# Designing a minibinder against an Amnibacterium flavum DUF3263 protein

The target is a DUF3263 domain-containing protein from Amnibacterium flavum. Its site is a helical surface with a hydrophobic patch bordered by polar and charged side chains.

Target sequence: MEDMLPPEELSLLTFQDTHPQHRGAKEAAIRTRFGIGSARFYQRVHSLVRRPDVVAEYPQLAFRILRLEESAEHRREERSRMRRVA

Starting binder, 72 residues: SAEEDLERILRLVREAFRILYPLYMRIKERAAEEGEDSDEEKAEVDEIGDALDAIGAAAERLLRRERRRRRQ

Backbone model:
């Protein structure tokens, strides 16, 4: 059998790639579509894009998601810093 | 053929991303270990990623056109 990512796992990655911003509608869609909460969704996406077989097969997709994670972390740090300064 | 050449270009783009991903990860890991900002290095890698995305998109468009032409 070929080394292919299961359809559900690929769907997690493609959903993140096409819905990069977290908002209320995204959280509901994650629950409806995947049956999990947003925290679990992000944890699974984080793990998937670091698997060597996923990176080898979908390097562009993995790279884009890695950049999204970096951007989201930066925004959280800025919000936390601004609250403390105020 | 044009189709074969474009398919080769797309494979080269994929291979480039396979190289770019661990480069980006090493930059992140080094910065985290040293407590330093790596924004400039990451931005330079991002520029490479953006250029590769553009090359891939253009090659895909031409490939679709070539495939449609051959089927007619």
């Amino acid at each position: 059998m070929e080394d292919m990512l299961p359809p559900e796992e690929l769907s997690l990655l493609t959903f993140q790639d096409t819905h990069p911003q977290h908002r209320g509608a995204k959280e509901a869609a994650i629950r409806t579509r995947f049956g999990i909460g947003s925290a679990r969704f992000y944890q699974r996406v984080h793990s998937l894009v670091r698997r060597p077989d996923v990176v080898a097969e979908y390097p562009q997709l993995a790279f884009r998601i890695l950049r999204l994670e970096e951007s989201a972390e930066h925004r959280r740090e800025e919000r936390s810093r601004m609250r403390r300064v105020a | 053929s044009a189709e074969e050449d474009l398919e080769r270009i797309l494979r080269l783009v994929r291979e480039a991303f396979r190289i770019l991903y661990p480069l980006y990860m090493r930059i992140k890991e080094r910065a985290a270990e040293e407590g330093e900002d790596s924004d400039e290095e990451k931005a330079e890698v991002d520029e490479i990623g953006d250029a590769l995305d553009a090359i891939g998109a253009a090659a895909e468009r031409l490939l679709r056109r070539e495939r449609r032409r051959r089927r007619q």

All structures and outcomes here are computed, with no binding experiment behind them.

Initially, the binder's first helix covers target Pro59, Phe63 and Leu66, while its second makes polar contacts with target Gln60, Arg67 and Glu70. Each trial modifies the running best, beginning with this design.

## Trial 1: Y24T, K42R, G49Q

Q: What happens to binding when the binder carries Y24T, K42R and G49Q?

A: Predicted binding deteriorates sharply. Threonine replaces the binder ring lying against target Phe63 and Leu66, arginine alters the salt-bridge partner of target Glu70, and glutamine adds bulk near target Phe63. No reliable complex emerges to show which matters, and the starting design stays.

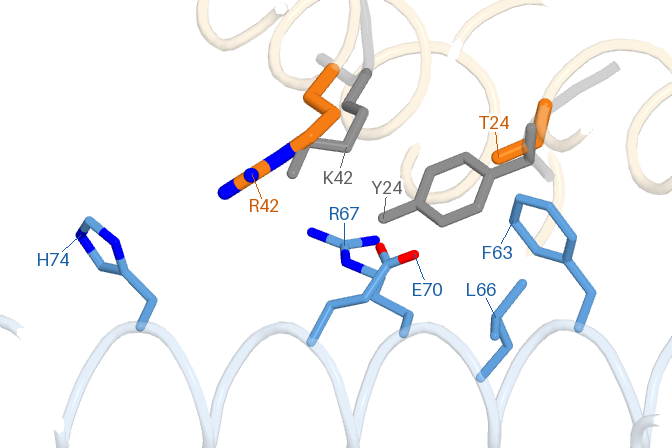
Y24T and K42R near target Phe63, Leu66 and Glu70, with old side chains gray, new ones orange and target residues blue. Each close-up shows one of several predicted models, with close polar atoms joined by dashes; the text goes by what most predictions agree on, which may be fewer bonds.

## Trial 2: R14L, M25Y

Q: Would the binder bind better or worse after R14L and M25Y?

A: Worse, by prediction, so neither is kept. Binder Arg14 rests on target Pro59, and binder Met25 on target Leu66. Tyrosine may fit less easily than flexible methionine, but the variant's placement is uncertain.

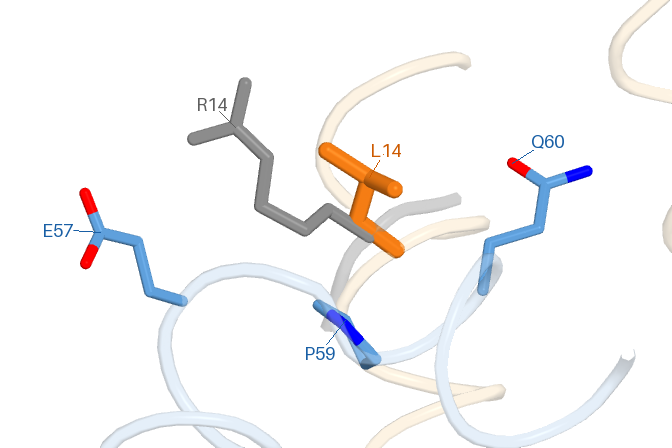
R14L beside target Pro59 and Gln60.

## Trial 3: F17I, R18L, D53H

Q: Is the F17I, R18L, D53H variant better, worse or the same as the running best?

A: Far worse in the calculation, and it is dropped. Besides shrinking binder Phe17, it replaces binder Arg18 and Asp53, which hydrogen-bond to the target's Ala56 backbone and Gln60 respectively. Those bonds may matter, though no dependable structure confirms it.

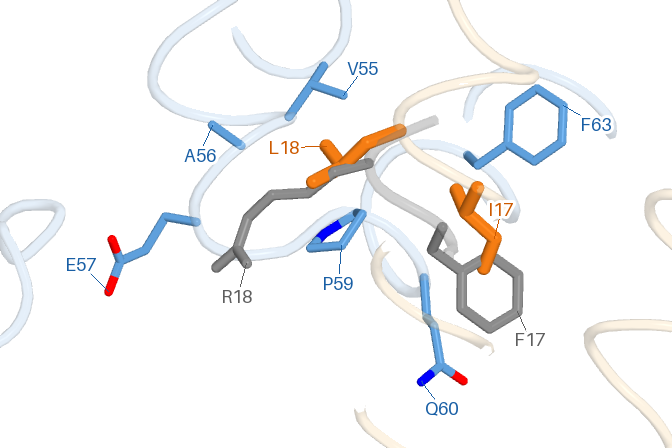
R18L and F17I near target Ala56, Pro59 and Phe63.

## Trial 4: L20R, Y21Q

Q: How does the L20R, Y21Q variant compare with the running best in affinity?

A: It is predicted to fall far short. Binder Leu20 touches target Phe63, while binder Tyr21 nestles among target Val55, Ala62, Phe63 and Leu66 and hydrogen-bonds to the target's Val49 backbone. Two polar replacements plausibly cover this greasy patch poorly, although their positions are unresolved.

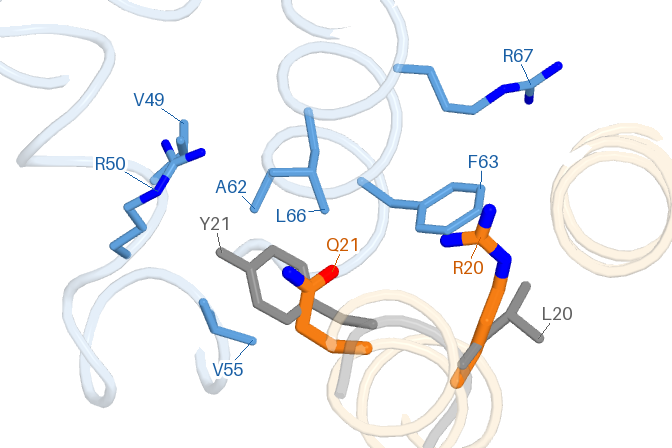
Y21Q and L20R overlaid on the earlier pose, near target Val49 and Phe63.

## Trial 5: L20Q, Y24E, D46W

Q: Do L20Q, Y24E and D46W favour binding or disfavour it?

A: They strongly disfavour modelled binding and are discarded. Polar groups replace hydrophobic cover over target Phe63 and Leu66, and tryptophan cannot keep binder Asp46's salt bridge to target Arg67. Either loss could contribute; no clear docking arrangement emerges.

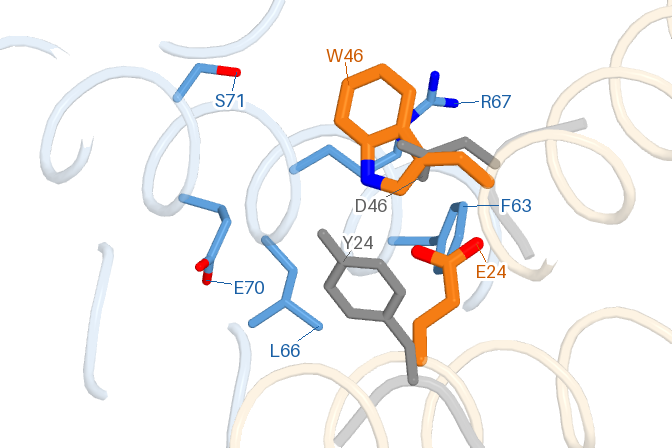
D46W and Y24E overlaid on the earlier pose, near target Leu66 and Arg67.

## Trial 6: F17Q, Y21F

Q: What is the predicted effect of F17Q and Y21F?

A: Negative, so the starting design remains. The binder loses a ring against target Pro59, Gln60 and Phe63, plus the hydroxyl that reaches the target's Val49 backbone. The new complex is too uncertain to separate these effects.

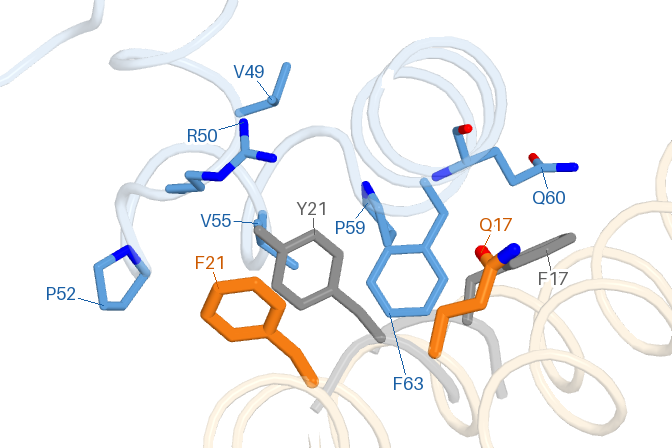
Y21F and F17Q near target Val49, Pro59 and Phe63.

## Trial 7: F17S

Q: What happens to binding when the binder carries F17S?

A: Predicted binding improves, making this the running best. Serine still touches target Pro59 and Gln60, though both it and binder Val45 now miss target Phe63. Binder Val13 gains contact with target Gln60, and binder Asp53 now packs against target Arg64 and pairs with target Arg67. The smaller residue may let both helices settle more favourably.

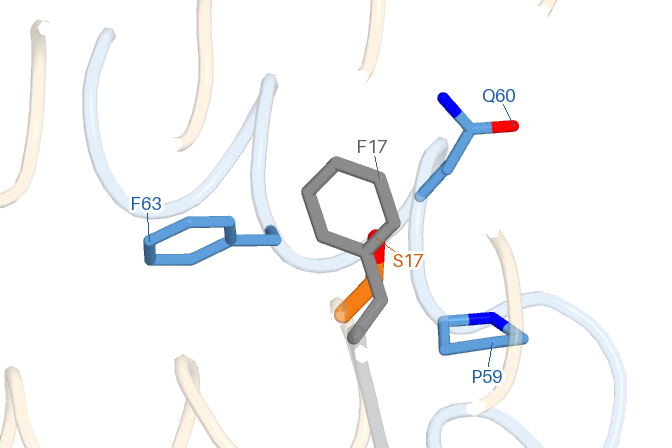
F17S beside target Pro59, Gln60 and Phe63.

## Trial 8: Y21R

Q: Would the binder bind better or worse after Y21R?

A: Worse, as modelled, so tyrosine stays. Arginine preserves the hydrogen bond to target Val49 but loses target Ala62. Elsewhere, binder Tyr24 leaves target Leu66, and binder Lys42 loses its salt bridge to target Glu70. The hydrogen bond alone seems insufficient when a charged residue occupies this hydrophobic pocket.

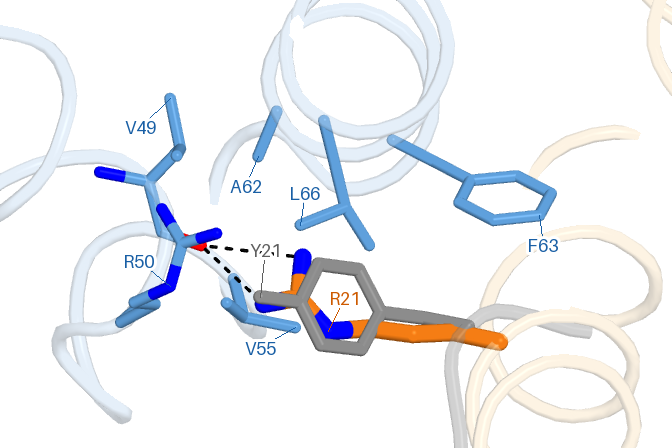
Y21R among target Val49, Val55 and Ala62.

## Trial 9: R14L, Y21L, D53L

Q: Is the R14L, Y21L, D53L variant better, worse or the same?

A: About the same in predicted binding, and it is not adopted. Binder Leu21 gives up the backbone hydrogen bond but packs against target Val55, Pro59 and Phe63. Binder Leu53 trades polar bonds for packing on target Gln60, Phe63 and Arg64. Target Gln60 also gains contact with binder Leu14 and a hydrogen bond from binder Ser17. Gains and losses may cancel.

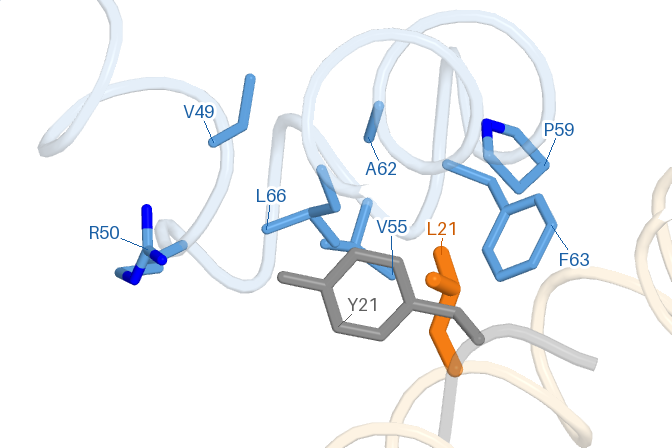
Y21L among target Val55, Pro59 and Phe63.

## Trial 10: L52V

Q: How does L52V compare with the running best in affinity?

A: It is expected to match closely, and leucine stays. Binder Leu52 hydrogen-bonds to target Gln60 through its backbone, whereas valine only grazes that residue, suggesting the bond contributes little.

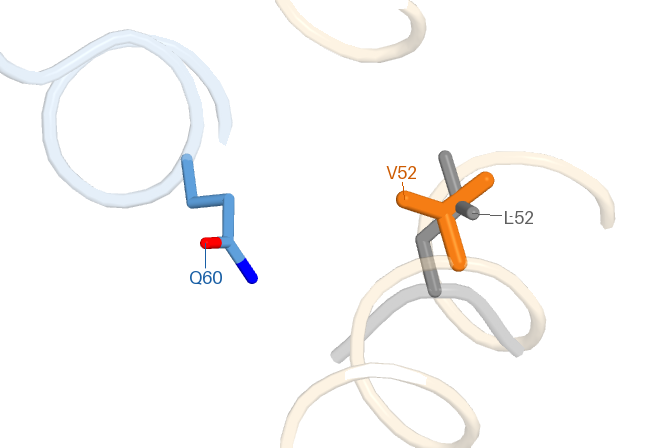
L52V near target Gln60.

## Trial 11: S17P, M25L, D46N

Q: Do S17P, M25L and D46N favour binding or disfavour it?

A: They heavily disfavour computed binding and are dropped. Leucine reshapes a contact with target Leu66, and asparagine removes a charge facing target Arg67. Proline, lacking a backbone amide hydrogen, may distort the binder's first helix, but there is no trustworthy complex to check.

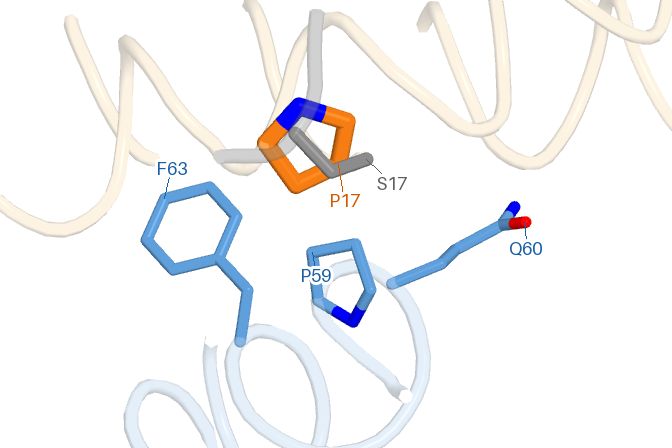
S17P beside target Pro59 and Gln60.

## Trial 12: L20Y, Y21R, L52V

Q: Briefly, what is the predicted effect of L20Y, Y21R and L52V?

A: Strongly negative. Alone, Y21R is unfavourable and L52V neutral, so the deeper drop may reflect tyrosine crowding target Phe63, or the combination itself. The variant cannot be placed reliably, and the F17S design remains the running best.

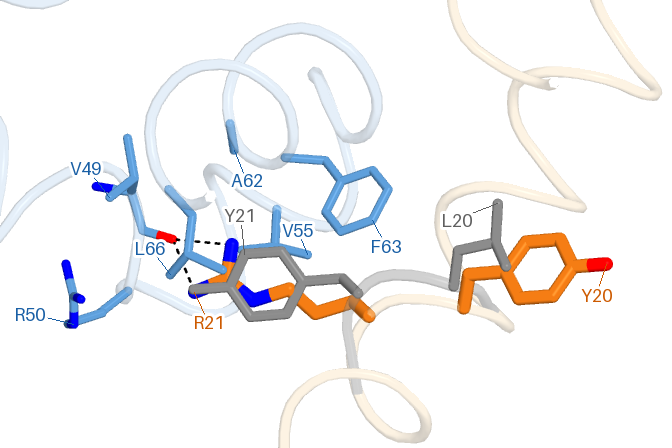
Y21R and L20Y near target Val55, Phe63 and Leu66.

## Trial 13: R14D, L20G

Q: What happens to binding when the binder carries R14D and L20G?

A: Modelled binding improves, and both substitutions carry forward. Binder Asp14 keeps the contact with target Pro59. Binder Gly20 hardly reaches target Phe63, yet binder Ser17 and Val45 now pack against that ring. Removing leucine may let it sit more snugly between the helices, though neither substitution is tested alone.

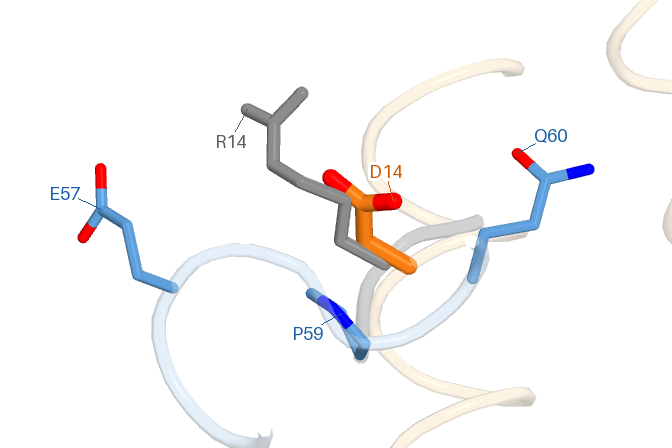
R14D near target Glu57, Pro59 and Gln60.

## Trial 14: Y24F, K42L, D46S

Q: Would the binder bind better or worse after Y24F, K42L and D46S?

A: Better, by prediction, and all three join the running best. Binder Phe24 keeps tyrosine's contacts with target Leu66, Arg67 and Glu70 and adds target Phe63. Binder Leu42 packs against target Glu70 in place of a salt bridge, while binder Ser46 gives up the bridge to target Arg67. Closer nonpolar packing may outweigh ion pairs that compete with water.

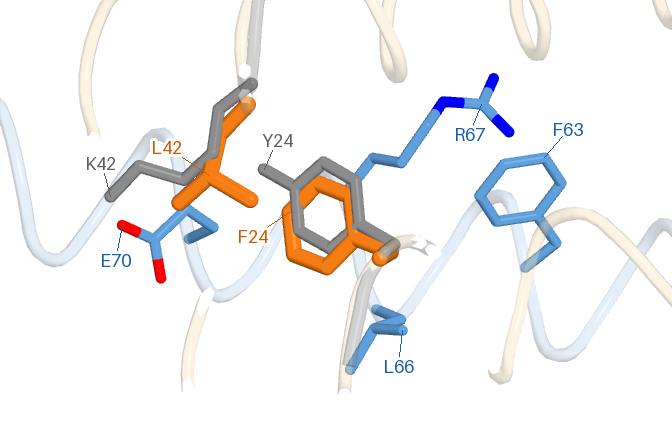
Y24F and K42L against target Phe63, Leu66, Arg67 and Glu70.

## Trial 15: L12I

Q: Is L12I better, worse or the same as the running best?

A: About the same, as computed, so leucine stays. Neither side chain makes lasting contact with the target, which probably explains why.

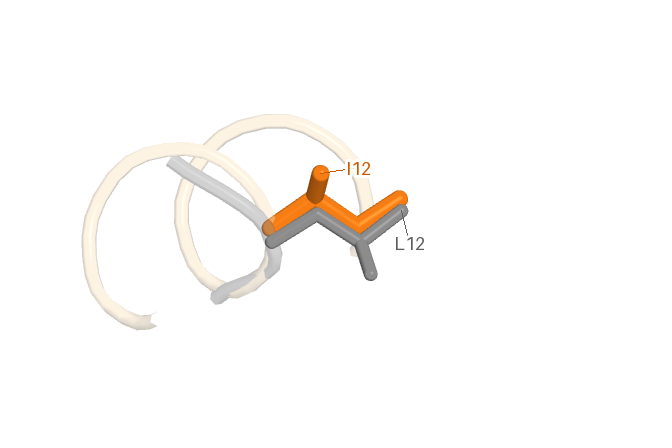
L12I, with no target residue close enough to draw.

## Trial 16: M25Q

Q: How does M25Q compare with the running best in affinity?

A: It is a close predicted match, and methionine stays. Glutamine, similarly long and flexible, maintains the contact with target Leu66.

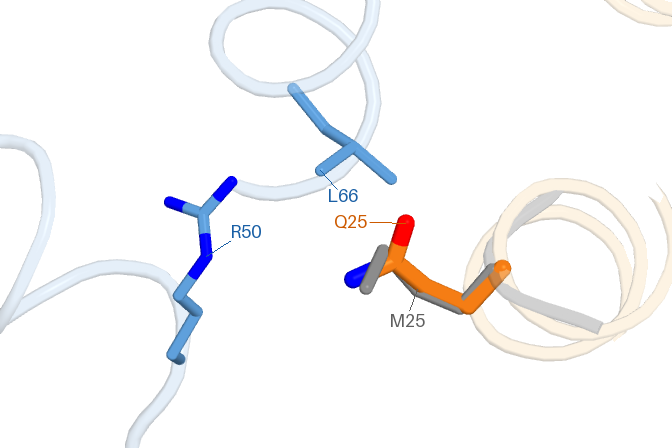
M25Q near target Arg50 and Leu66.

## Trial 17: F24P

Q: Does F24P favour binding or disfavour it?

A: It strongly disfavours predicted binding and is rejected. Proline still touches target Phe63, Leu66 and Glu70 but loses Arg67. Binder Tyr21 leaves target Phe63, binder Leu42 leaves target Glu70, and target Gln60 hydrogen-bonds to binder Asp14 instead of Asp53. Such scattered changes suggest a distorted helix.

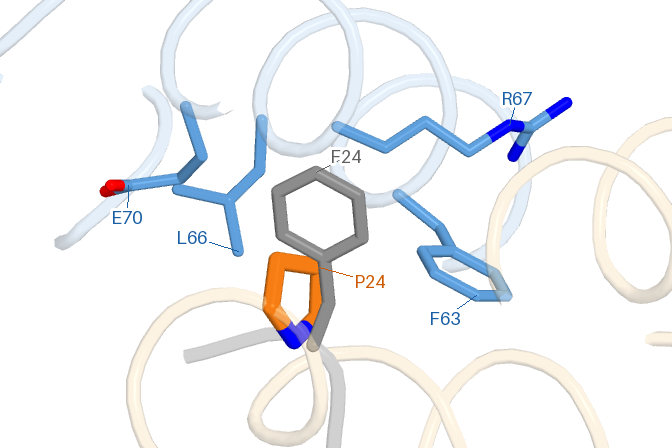
F24P near target Phe63, Arg67 and Glu70, with the old binder overlaid on the new pose.

## What this target wants

The overall best comes from trial 14. It carries R14D, F17S, L20G, Y24F, K42L and D46S, and is predicted to bind far better than the start.

Final sequence: SAEEDLERILRLVDEASRIGYPLFMRIKERAAEEGEDSDEELAEVSEIGDALDAIGAAAERLLRRERRRRRQ

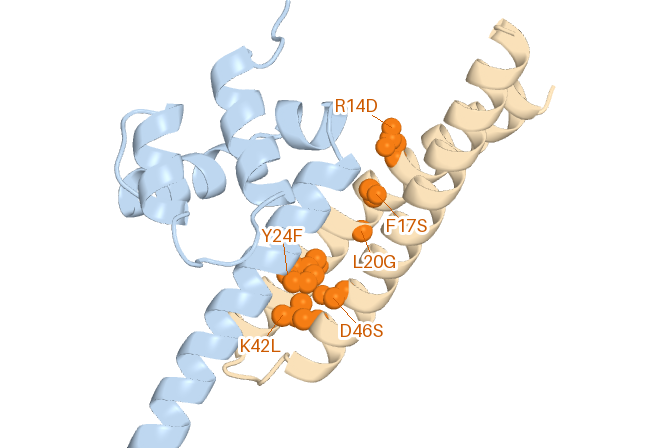
The final complex, with the target pale blue, the binder pale orange and side chains that differ from the start as orange spheres.

The predictions favour hydrophobic cover over target Phe63 and Leu66, supplied by binder Tyr21 and Phe24, with small neighbours at binder positions 17 and 20. Leucine at binder position 21 is tolerated in one combination, and position 25 accepts methionine or glutamine.

Around this core, the favoured design hydrogen-bonds to the target backbone through binder Arg18 and Tyr21. Binder Asp50 and Asp53 pair with target Arg67, the latter also with target Arg64, and binder Lys28 pairs with target Glu70. Salt bridges from binder positions 42 and 46 appear dispensable.

The predictions argue against proline within the binder's first helix and arginine at position 21. Less certainly, since these appear only in combinations, they also discourage threonine or glutamate at position 24 and large or polar replacements at position 20.